The target was a bacterial phage regulatory protein of the AlpA family. Its binding site was largely helical, with adjoining loops, and combined hydrophobic side chains with several charged ones. The binder was a nanobody of 119 residues.

Target sequence: MKQHQAPIPVHGLLRLPQVLSMILISKSAWWEGCRTGRYPKPVKLGPRTTVWRAEDIAAFIENLGRQGENHE

Starting nanobody: EVQLLESGGGEVQPGGSLRLSCAASGFTSITLGMSWYRQAPGKQREWVSVILGFNIPVYAESVKGRFTISRDNAKNTLYLQMSSLRAEDTAVYYCAKRVYSGGQYRRYWGQGTLVTVKP

Predicted structure:
Amino acid sequence: MKQHQAPIPVHGLLRLPQVLSMILISKSAWWEGCRTGRYPKPVKLGPRTTVWRAEDIAAFIENLGRQGENHE
Amino acid sequence: EVQLLESGGGEVQPGGSLRLSCAASGFTSITLGMSWYRQAPGKQREWVSVILGFNIPVYAESVKGRFTISRDNAKNTLYLQMSSLRAEDTAVYYCAKRVYSGGQYRRYWGQGTLVTVKP
Repeated sequence: MKQHQAPIPVHGLLRLPQVLSMILISKSAWWEGCRTGRYPKPVKLGPRTTVWRAEDIAAFIENLGRQGENHE
Repeated sequence: EVQLLESGGGEVQPGGSLRLSCAASGFTSITLGMSWYRQAPGKQREWVSVILGFNIPVYAESVKGRFTISRDNAKNTLYLQMSSLRAEDTAVYYCAKRVYSGGQYRRYWGQGTLVTVKP
């Protein structure tokens, strides 16, 4: 994470740079997946403020390891 | 080689507390979440908690307010502090870690540690 990283409150709203640092997916691929419904839909808090709920990101991340893996 | 080793399980009375640990090794630099799961006898393995980047914890509803997940990055160790334990918390607890490798996400599991809450 870059020089402007502040602690995230436990309420769990995440901005795009925070999400991308957790998932290792390109910015364009992330937005495409959000558009098609493959990735969690964002929440708009204002005209220029788009966030994701931490719970939705956690659920998405928890499902990533299932593809190609059958609980080892 | 990726390895996860849980410890800290045991027997406890209802209302009691336990702290589980998961030592991780063989991972490169990590920004992906580490998780706890549990599997009660005869049940499917269920997710309990994850700690995301920036130390953001997320919990299953059944454990909110009773369990606390944390991570010590210097020791590469994940913790689960369990409080107000109930009989239904009896299970084998597994830690898990996600790694991006070969263009795909993989999830690695530990061998588990048994937690028994006696009636």

All structures and outcomes described here were computed, so statements about binding are predictions with no measurement behind them. Residues were numbered sequentially along each chain, without an antibody numbering scheme. Each design was made from, and compared with, the best one so far, called the template.

In the starting model, Leu32 of the binder's CDR1 lay against target Ile23. In CDR2, Leu52, Phe54 and Ile56 met target Met22, Gln18 and Leu14, respectively, while Val58 covered target Ala54, Glu55 and Ala58. In CDR3, Tyr100 and Tyr105 rested on target Leu24 and Leu64. Target Glu62 accepted a hydrogen bond from framework Tyr37 and formed salt bridges with CDR3 Arg98 and Arg107.

The first design, p.Arg107Lys in CDR3, was expected to make little difference to binding and was not adopted. Lysine kept the salt bridge to target Glu62 and avoided the like charge of target Arg66, but gave up packing on target Gly65. Elsewhere, binder Lys64 paired with target Glu55, and binder Leu32 left target Ile23. These gains and losses may have cancelled.

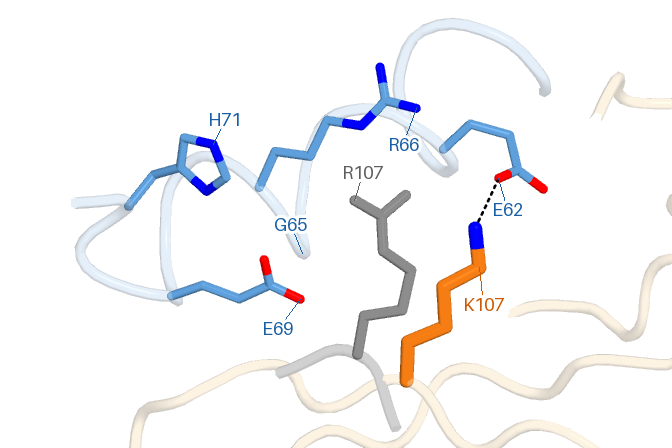
The p.Arg107Lys mutation, with the old side chain in gray, the new one in orange, and target residues including Glu62, Gly65 and Arg66 in blue. Each close-up shows one of several predicted models, with close polar atoms joined by dashes; the text counts only contacts that most of the models share.

Combining p.Gly53Asn in CDR2 with p.Val99Thr in CDR3 was expected neither to help nor to hurt, and the template stood. Where glycine had only grazed target Met22, asparagine packed against it and hydrogen-bonded to the backbone of target Ser21. Binder position 99 had no stable contact in either form. Binder Arg98 gained contact with target Leu64 but lost its salt bridge to Glu62, and binder Leu32 again left target Ile23, possibly offsetting the gains.

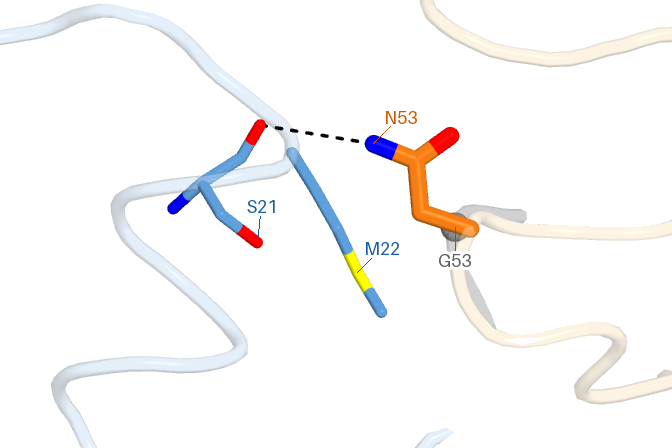
The p.Gly53Asn mutation beside target Ser21 and Met22.

With p.Gly53Pro, predicted binding was again about the same, so the starting nanobody remained the template. The proline ring settled on target Met22, while binder Leu32 lost target Ile23 and binder Arg107 was no longer close to target Arg66. Simply filling the space beside Met22 appeared insufficient.

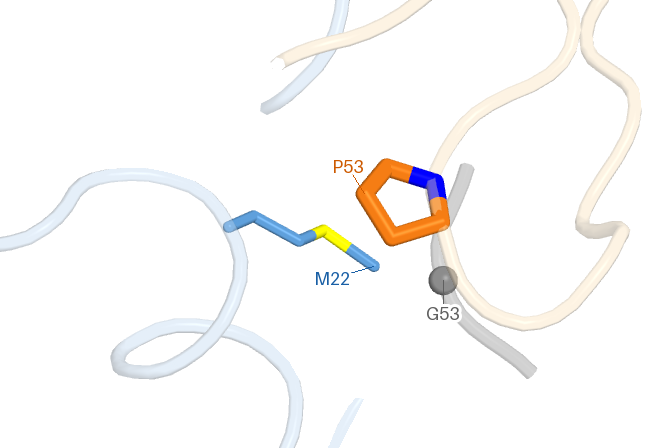
The p.Gly53Pro mutation beside target Met22.

Together, p.Ile30Tyr in CDR1 and p.Gly53Lys in CDR2 were expected to help, and this design became the template. Binder Ile30 had made no lasting contact, whereas tyrosine lay against target Met22 and Leu24 and hydrogen-bonded to the Ser21 backbone. Binder Lys53 bonded to that backbone too, and packed along target Ser21 and Met22, although binder Arg98 lost its salt bridge. Both new side chains carry a hydrogen-bond donor on a nonpolar body, which plausibly suited accessible backbone among hydrophobic residues. Their contributions were not separated.

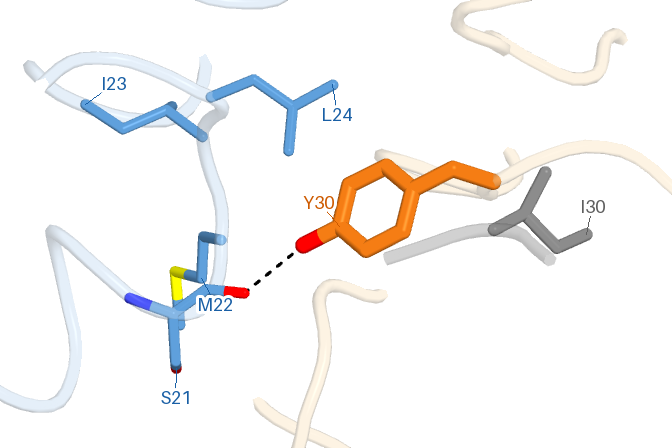
The p.Ile30Tyr mutation with target Ser21, Met22, Ile23 and Leu24.

The CDR2 mutation p.Leu52Trp was expected to hurt greatly and was discarded. Leucine had rested on target Met22, but the variant could not be placed reliably on the target. The much larger indole may not have fitted between Met22 and the target helix bearing Ala54 and Ala58.

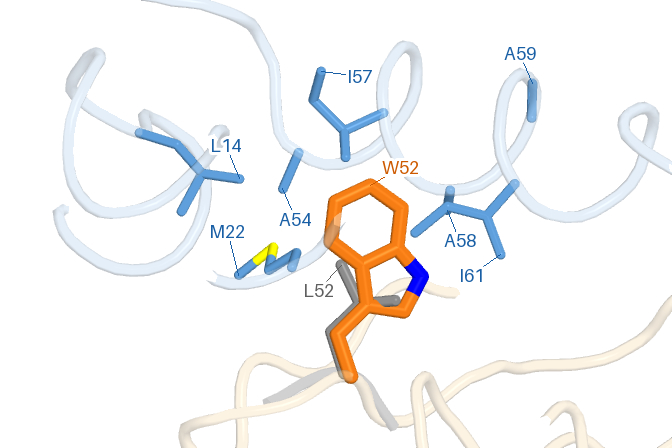
The p.Leu52Trp variant laid onto the template's pose, near target Met22, Ala54, Ala58 and Ile61.

A design carrying p.Lys53Trp and p.Tyr105Ile was also expected to hurt severely, leaving the template in place. Binder Lys53 had engaged target Ser21 and Met22, and binder Tyr105 had covered target Leu64. No dependable model of the new complex emerged. Rigid bulk in place of flexible lysine, shorter reach in CDR3, or both could have been responsible.

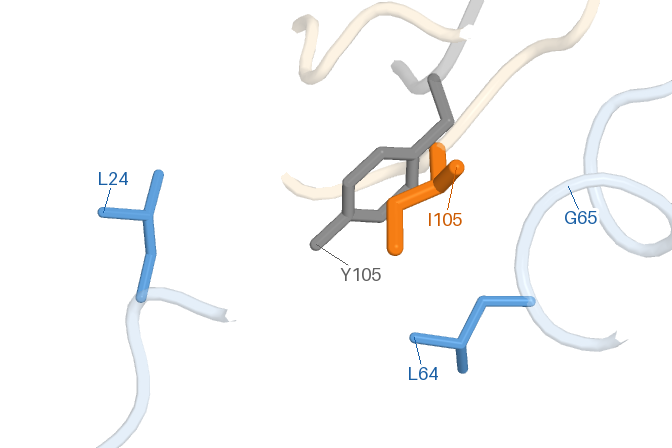
The p.Tyr105Ile mutation with target Leu24, Leu64 and Gly65.

Pairing p.Ile56Ala in CDR2 with p.Tyr100Leu in CDR3 was expected to hurt, and neither was kept. The original side chains had packed against the target's loop residues Leu14 and Leu24, respectively. Both replacements were smaller and may have buried less hydrophobic surface, although the variant's position was too uncertain to show this.

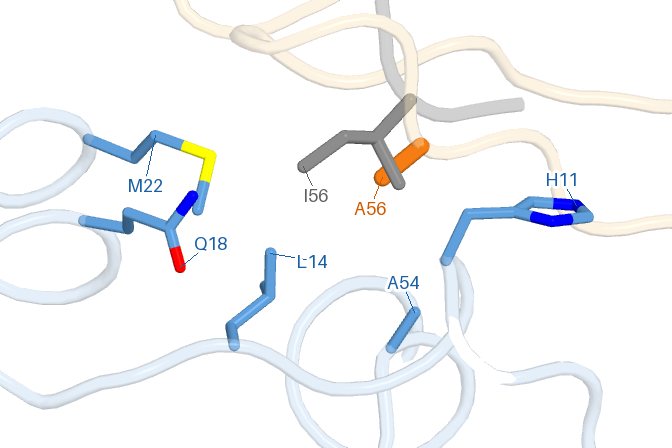
The p.Ile56Ala mutation near target Leu14, Gln18 and Met22.

For p.Tyr30Lys with p.Ile56Gln, the expectation was likewise that they would hurt, and the template was retained. Lysine removed the ring that had lain on target Met22 and Leu24, while glutamine put a polar amide where isoleucine had met target Leu14. A poorer match to these nonpolar residues was plausible, but there was no reliable binding geometry, and neither mutation was tested alone.

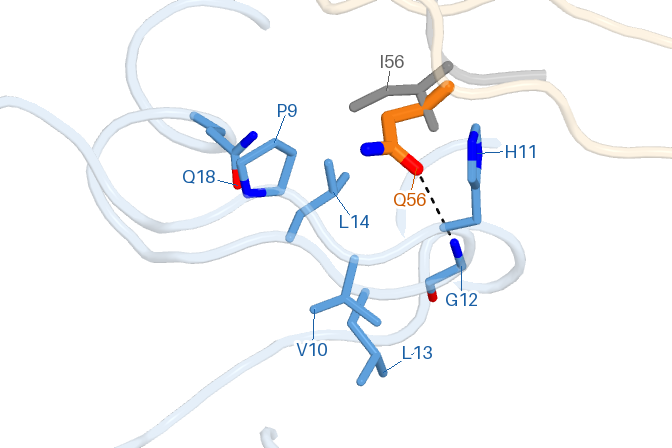
The p.Ile56Gln mutation near target His11, Leu13, Leu14 and Gln18.

Introducing p.Leu52Thr and p.Tyr105Thr was expected to hurt badly, so this design was set aside. Short, polar threonines replaced the side chains that had covered target Met22 and Leu64, and the binder no longer had a well-defined placement. Lost hydrophobic packing was a likely cause, though it could not be assigned to either position.

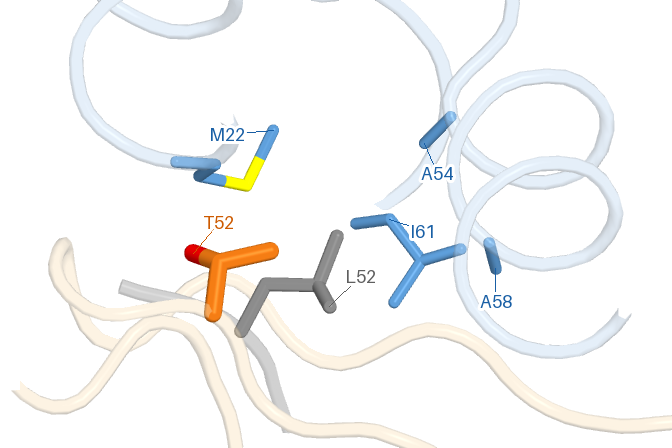
The p.Leu52Thr mutation with target Met22, Ala54, Ala58 and Ile61.

The CDR2 mutation p.Val50His was expected to help and was carried forward. Valine had scarcely reached target Ala58, whereas histidine packed against target Ala58, Ile61 and Glu62 and hydrogen-bonded to the glutamate. Its flat, polar ring seemed well suited to a helix face with a carboxylate beside nonpolar groups. Binder Thr31, Trp47 and Leu52 also gained packing on target Met22, Glu62 and Ala54, respectively. The predicted benefit came despite binder Tyr30 losing its contacts with target Ser21 and Leu24, and binder Lys53 leaving target Met22.

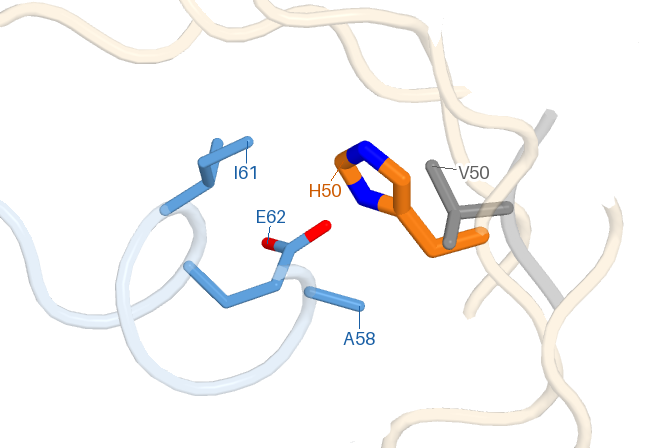
The p.Val50His mutation with target Ala58, Ile61 and Glu62.

On this template, p.Leu32Val in CDR1 was expected to hurt and was rejected. Leucine by then spanned target Leu24 and Ile61, but the shorter valine reached only Ile61. Binder Thr31, Phe54 and Arg98 also lost packing on target Met22, Ser21 and Leu64, respectively. New contacts from binder Lys53 and Arg98 apparently did not compensate.

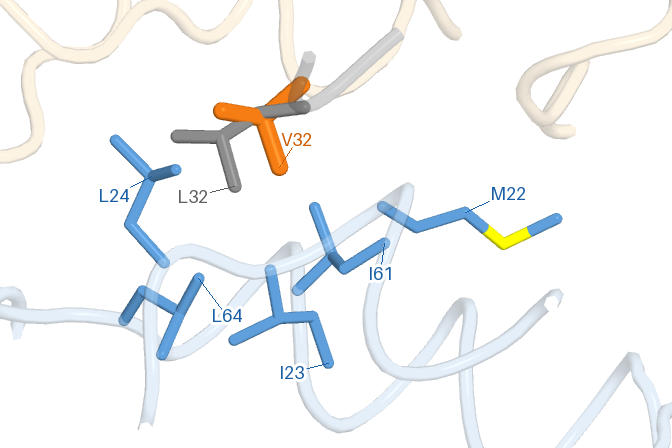
The p.Leu32Val mutation near target Ile23, Leu24, Ile61 and Leu64.

Made jointly, p.Met34Glu in CDR1 and p.Arg98Thr in CDR3 were expected to help, and both entered the template. Arginine had packed on target Ile61 and Leu64 and hydrogen-bonded to their backbone; threonine gave up those bonds and sat against target Ile61 and Gly65. Binder Tyr30 recovered target Ser21 and Leu24, and binder Arg107 gained packing on target Gly65, while binder Thr31 and Leu32 left target Met22 and Ile61, respectively. A compact residue at position 98 may have let the loops settle more favorably. Position 34 made no stable target contact before or after, but an indirect contribution could not be excluded.

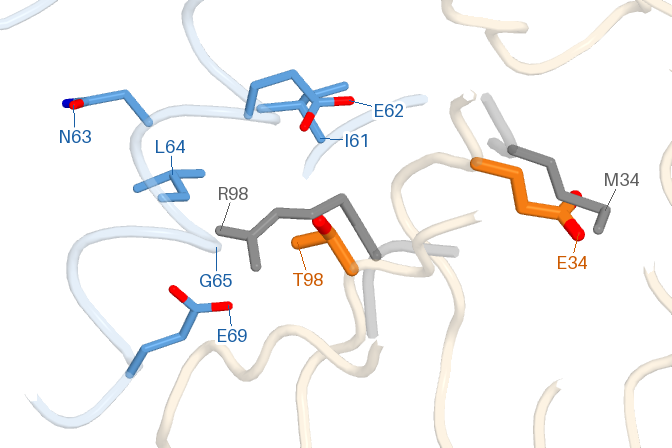
The p.Arg98Thr and p.Met34Glu mutations with target residues including Ile61, Glu62, Leu64 and Gly65.

The design with p.Pro57Gln in CDR2 was expected to hurt, and proline was retained. Proline had no persistent contact, and glutamine only brushed target His11. Binder Tyr30 and Leu32 even gained contacts with target Met22 and Ile61, so the interface did not explain the result. Proline may have helped hold CDR2 in shape.

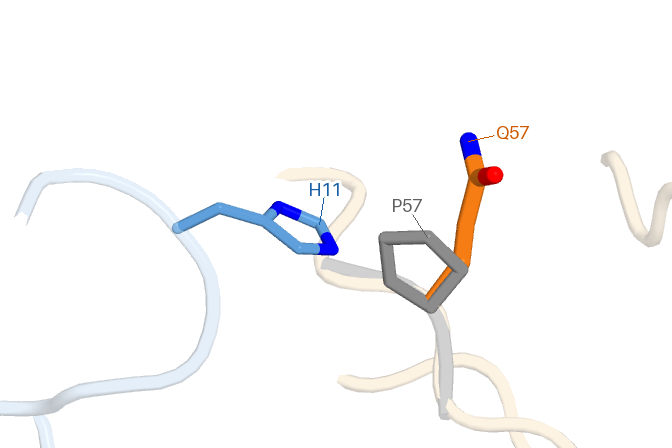
The p.Pro57Gln mutation beside target His11.

No appreciable effect was expected from p.Asn55Asp, also in CDR2, and it was not carried forward. Neither the amide nor the carboxylate engaged the target steadily, which probably explained why the added charge was tolerated.

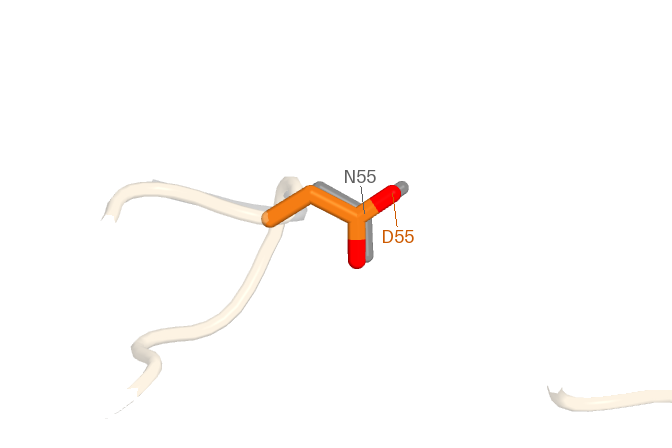
The p.Asn55Asp mutation, with no target residue close enough to be drawn.

In CDR3, p.Gly102Asn was expected to be neutral, and the template stayed as it was. Glycine had formed no lasting contact, and the added side chain found no partner on the target either.

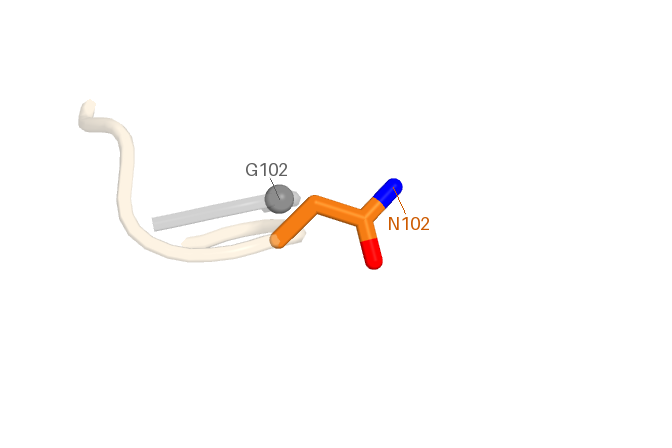
The p.Gly102Asn mutation, with no target residue within drawing range.

The neighboring mutation p.Ser101Asp left predicted binding essentially unchanged and was not adopted. Although it followed binder Tyr100, which lay on target Leu24, this position stayed out of steady contact as either serine or aspartate.

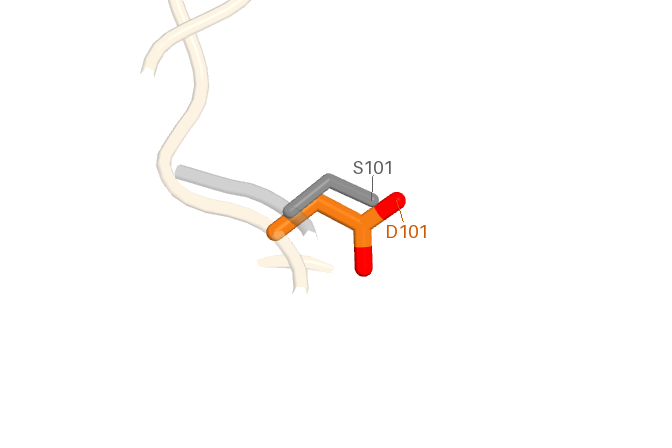
The p.Ser101Asp mutation, with no target residue near enough to show.

The combination of p.Lys53Thr and p.Arg107Tyr was expected to hurt greatly and was dropped. In the template, binder Lys53 hydrogen-bonded to the backbone of target Ser21, while binder Arg107 formed salt bridges with target Glu62 and Glu69 and packed along Gly65, Arg66 and Glu69. The variant had no trustworthy bound arrangement. Tyrosine could not supply the positive charge, and threonine may have been too short to reach the backbone, but the two effects were not isolated.

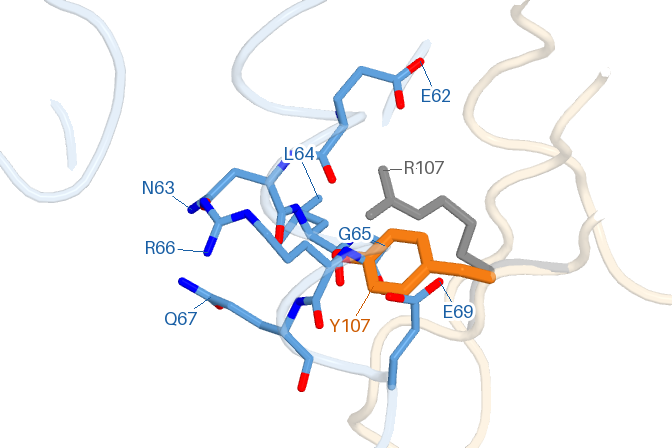
The p.Arg107Tyr variant laid onto the template's pose, near target Glu62, Gly65, Arg66 and Glu69.

In CDR1, p.Ser35Asp was expected to hurt severely and was not kept. Serine had hydrogen-bonded to target Glu62, whereas aspartate made no stable contact, and binder His50 also lost its hydrogen bond and packing with that glutamate. Replacing a hydroxyl donor with a negative charge probably repelled Glu62 and disturbed the surrounding network.

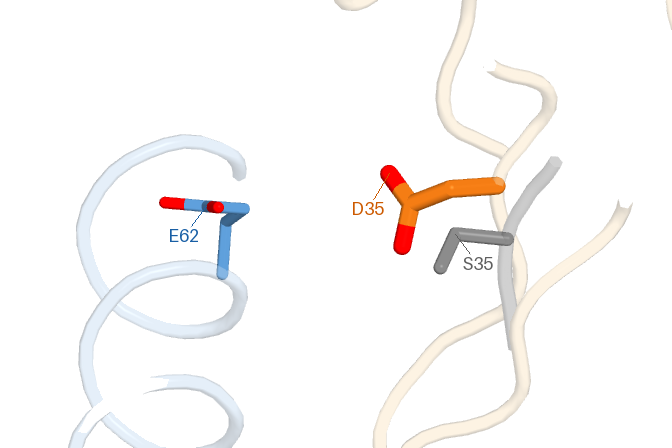
The p.Ser35Asp mutation beside target Glu62.

The best design overall carried p.Ile30Tyr, p.Met34Glu, p.Val50His, p.Gly53Lys and p.Arg98Thr. Together, these mutations were expected to help greatly relative to the starting nanobody, although the interface was modelled with only moderate confidence.

Final nanobody: EVQLLESGGGEVQPGGSLRLSCAASGFTSYTLGESWYRQAPGKQREWVSHILKFNIPVYAESVKGRFTISRDNAKNTLYLQMSSLRAEDTAVYYCAKTVYSGGQYRRYWGQGTLVTVKP

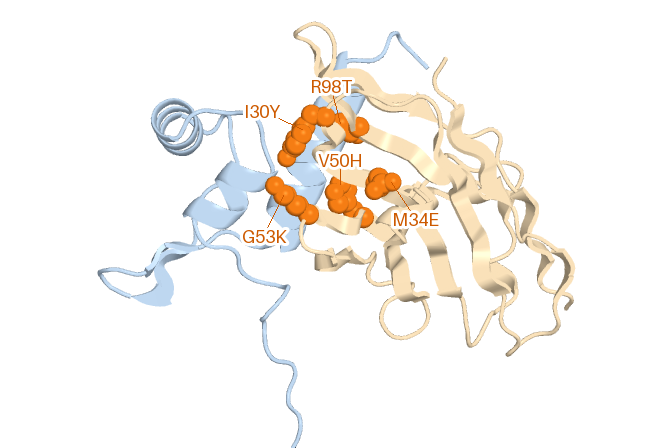
The whole final complex, with the target in pale blue, the binder in pale orange, and side chains that differ from the start as orange spheres.

Taken together, the predictions favored a binder that surrounded target Glu62 with hydrogen-bond donors and a positive charge, supplied by binder Ser35, Tyr37, His50 and Arg107. Histidine at position 50 was the only improvement isolated by a single mutation. Binder Arg107 and framework Trp109 extended the polar network to target Glu69. At the backbone of target Ser21, the favored design offered long donors, Tyr30 and Lys53, while its compact Thr98 fitted against target Ile61 and Gly65, though these choices rested on paired mutations.

The target's nonpolar surface was best matched, in the models, by hydrophobic side chains of suitable size. Binder Leu52 and Phe54 lay on target Met22, binder Leu52 and Val58 on target Ala54 and Ala58, and binder Tyr100 and Tyr105 on target Leu24 and Leu64. In the binder, the predictions argued against aspartate at position 35, tryptophan at 52, valine at 32 and glutamine in place of Pro57. Less directly, they argued against making the packing residues smaller or more polar, or removing the charge at 107. The polar substitutions tried at positions 55, 101 and 102, outside the contact surface, offered no predicted gain.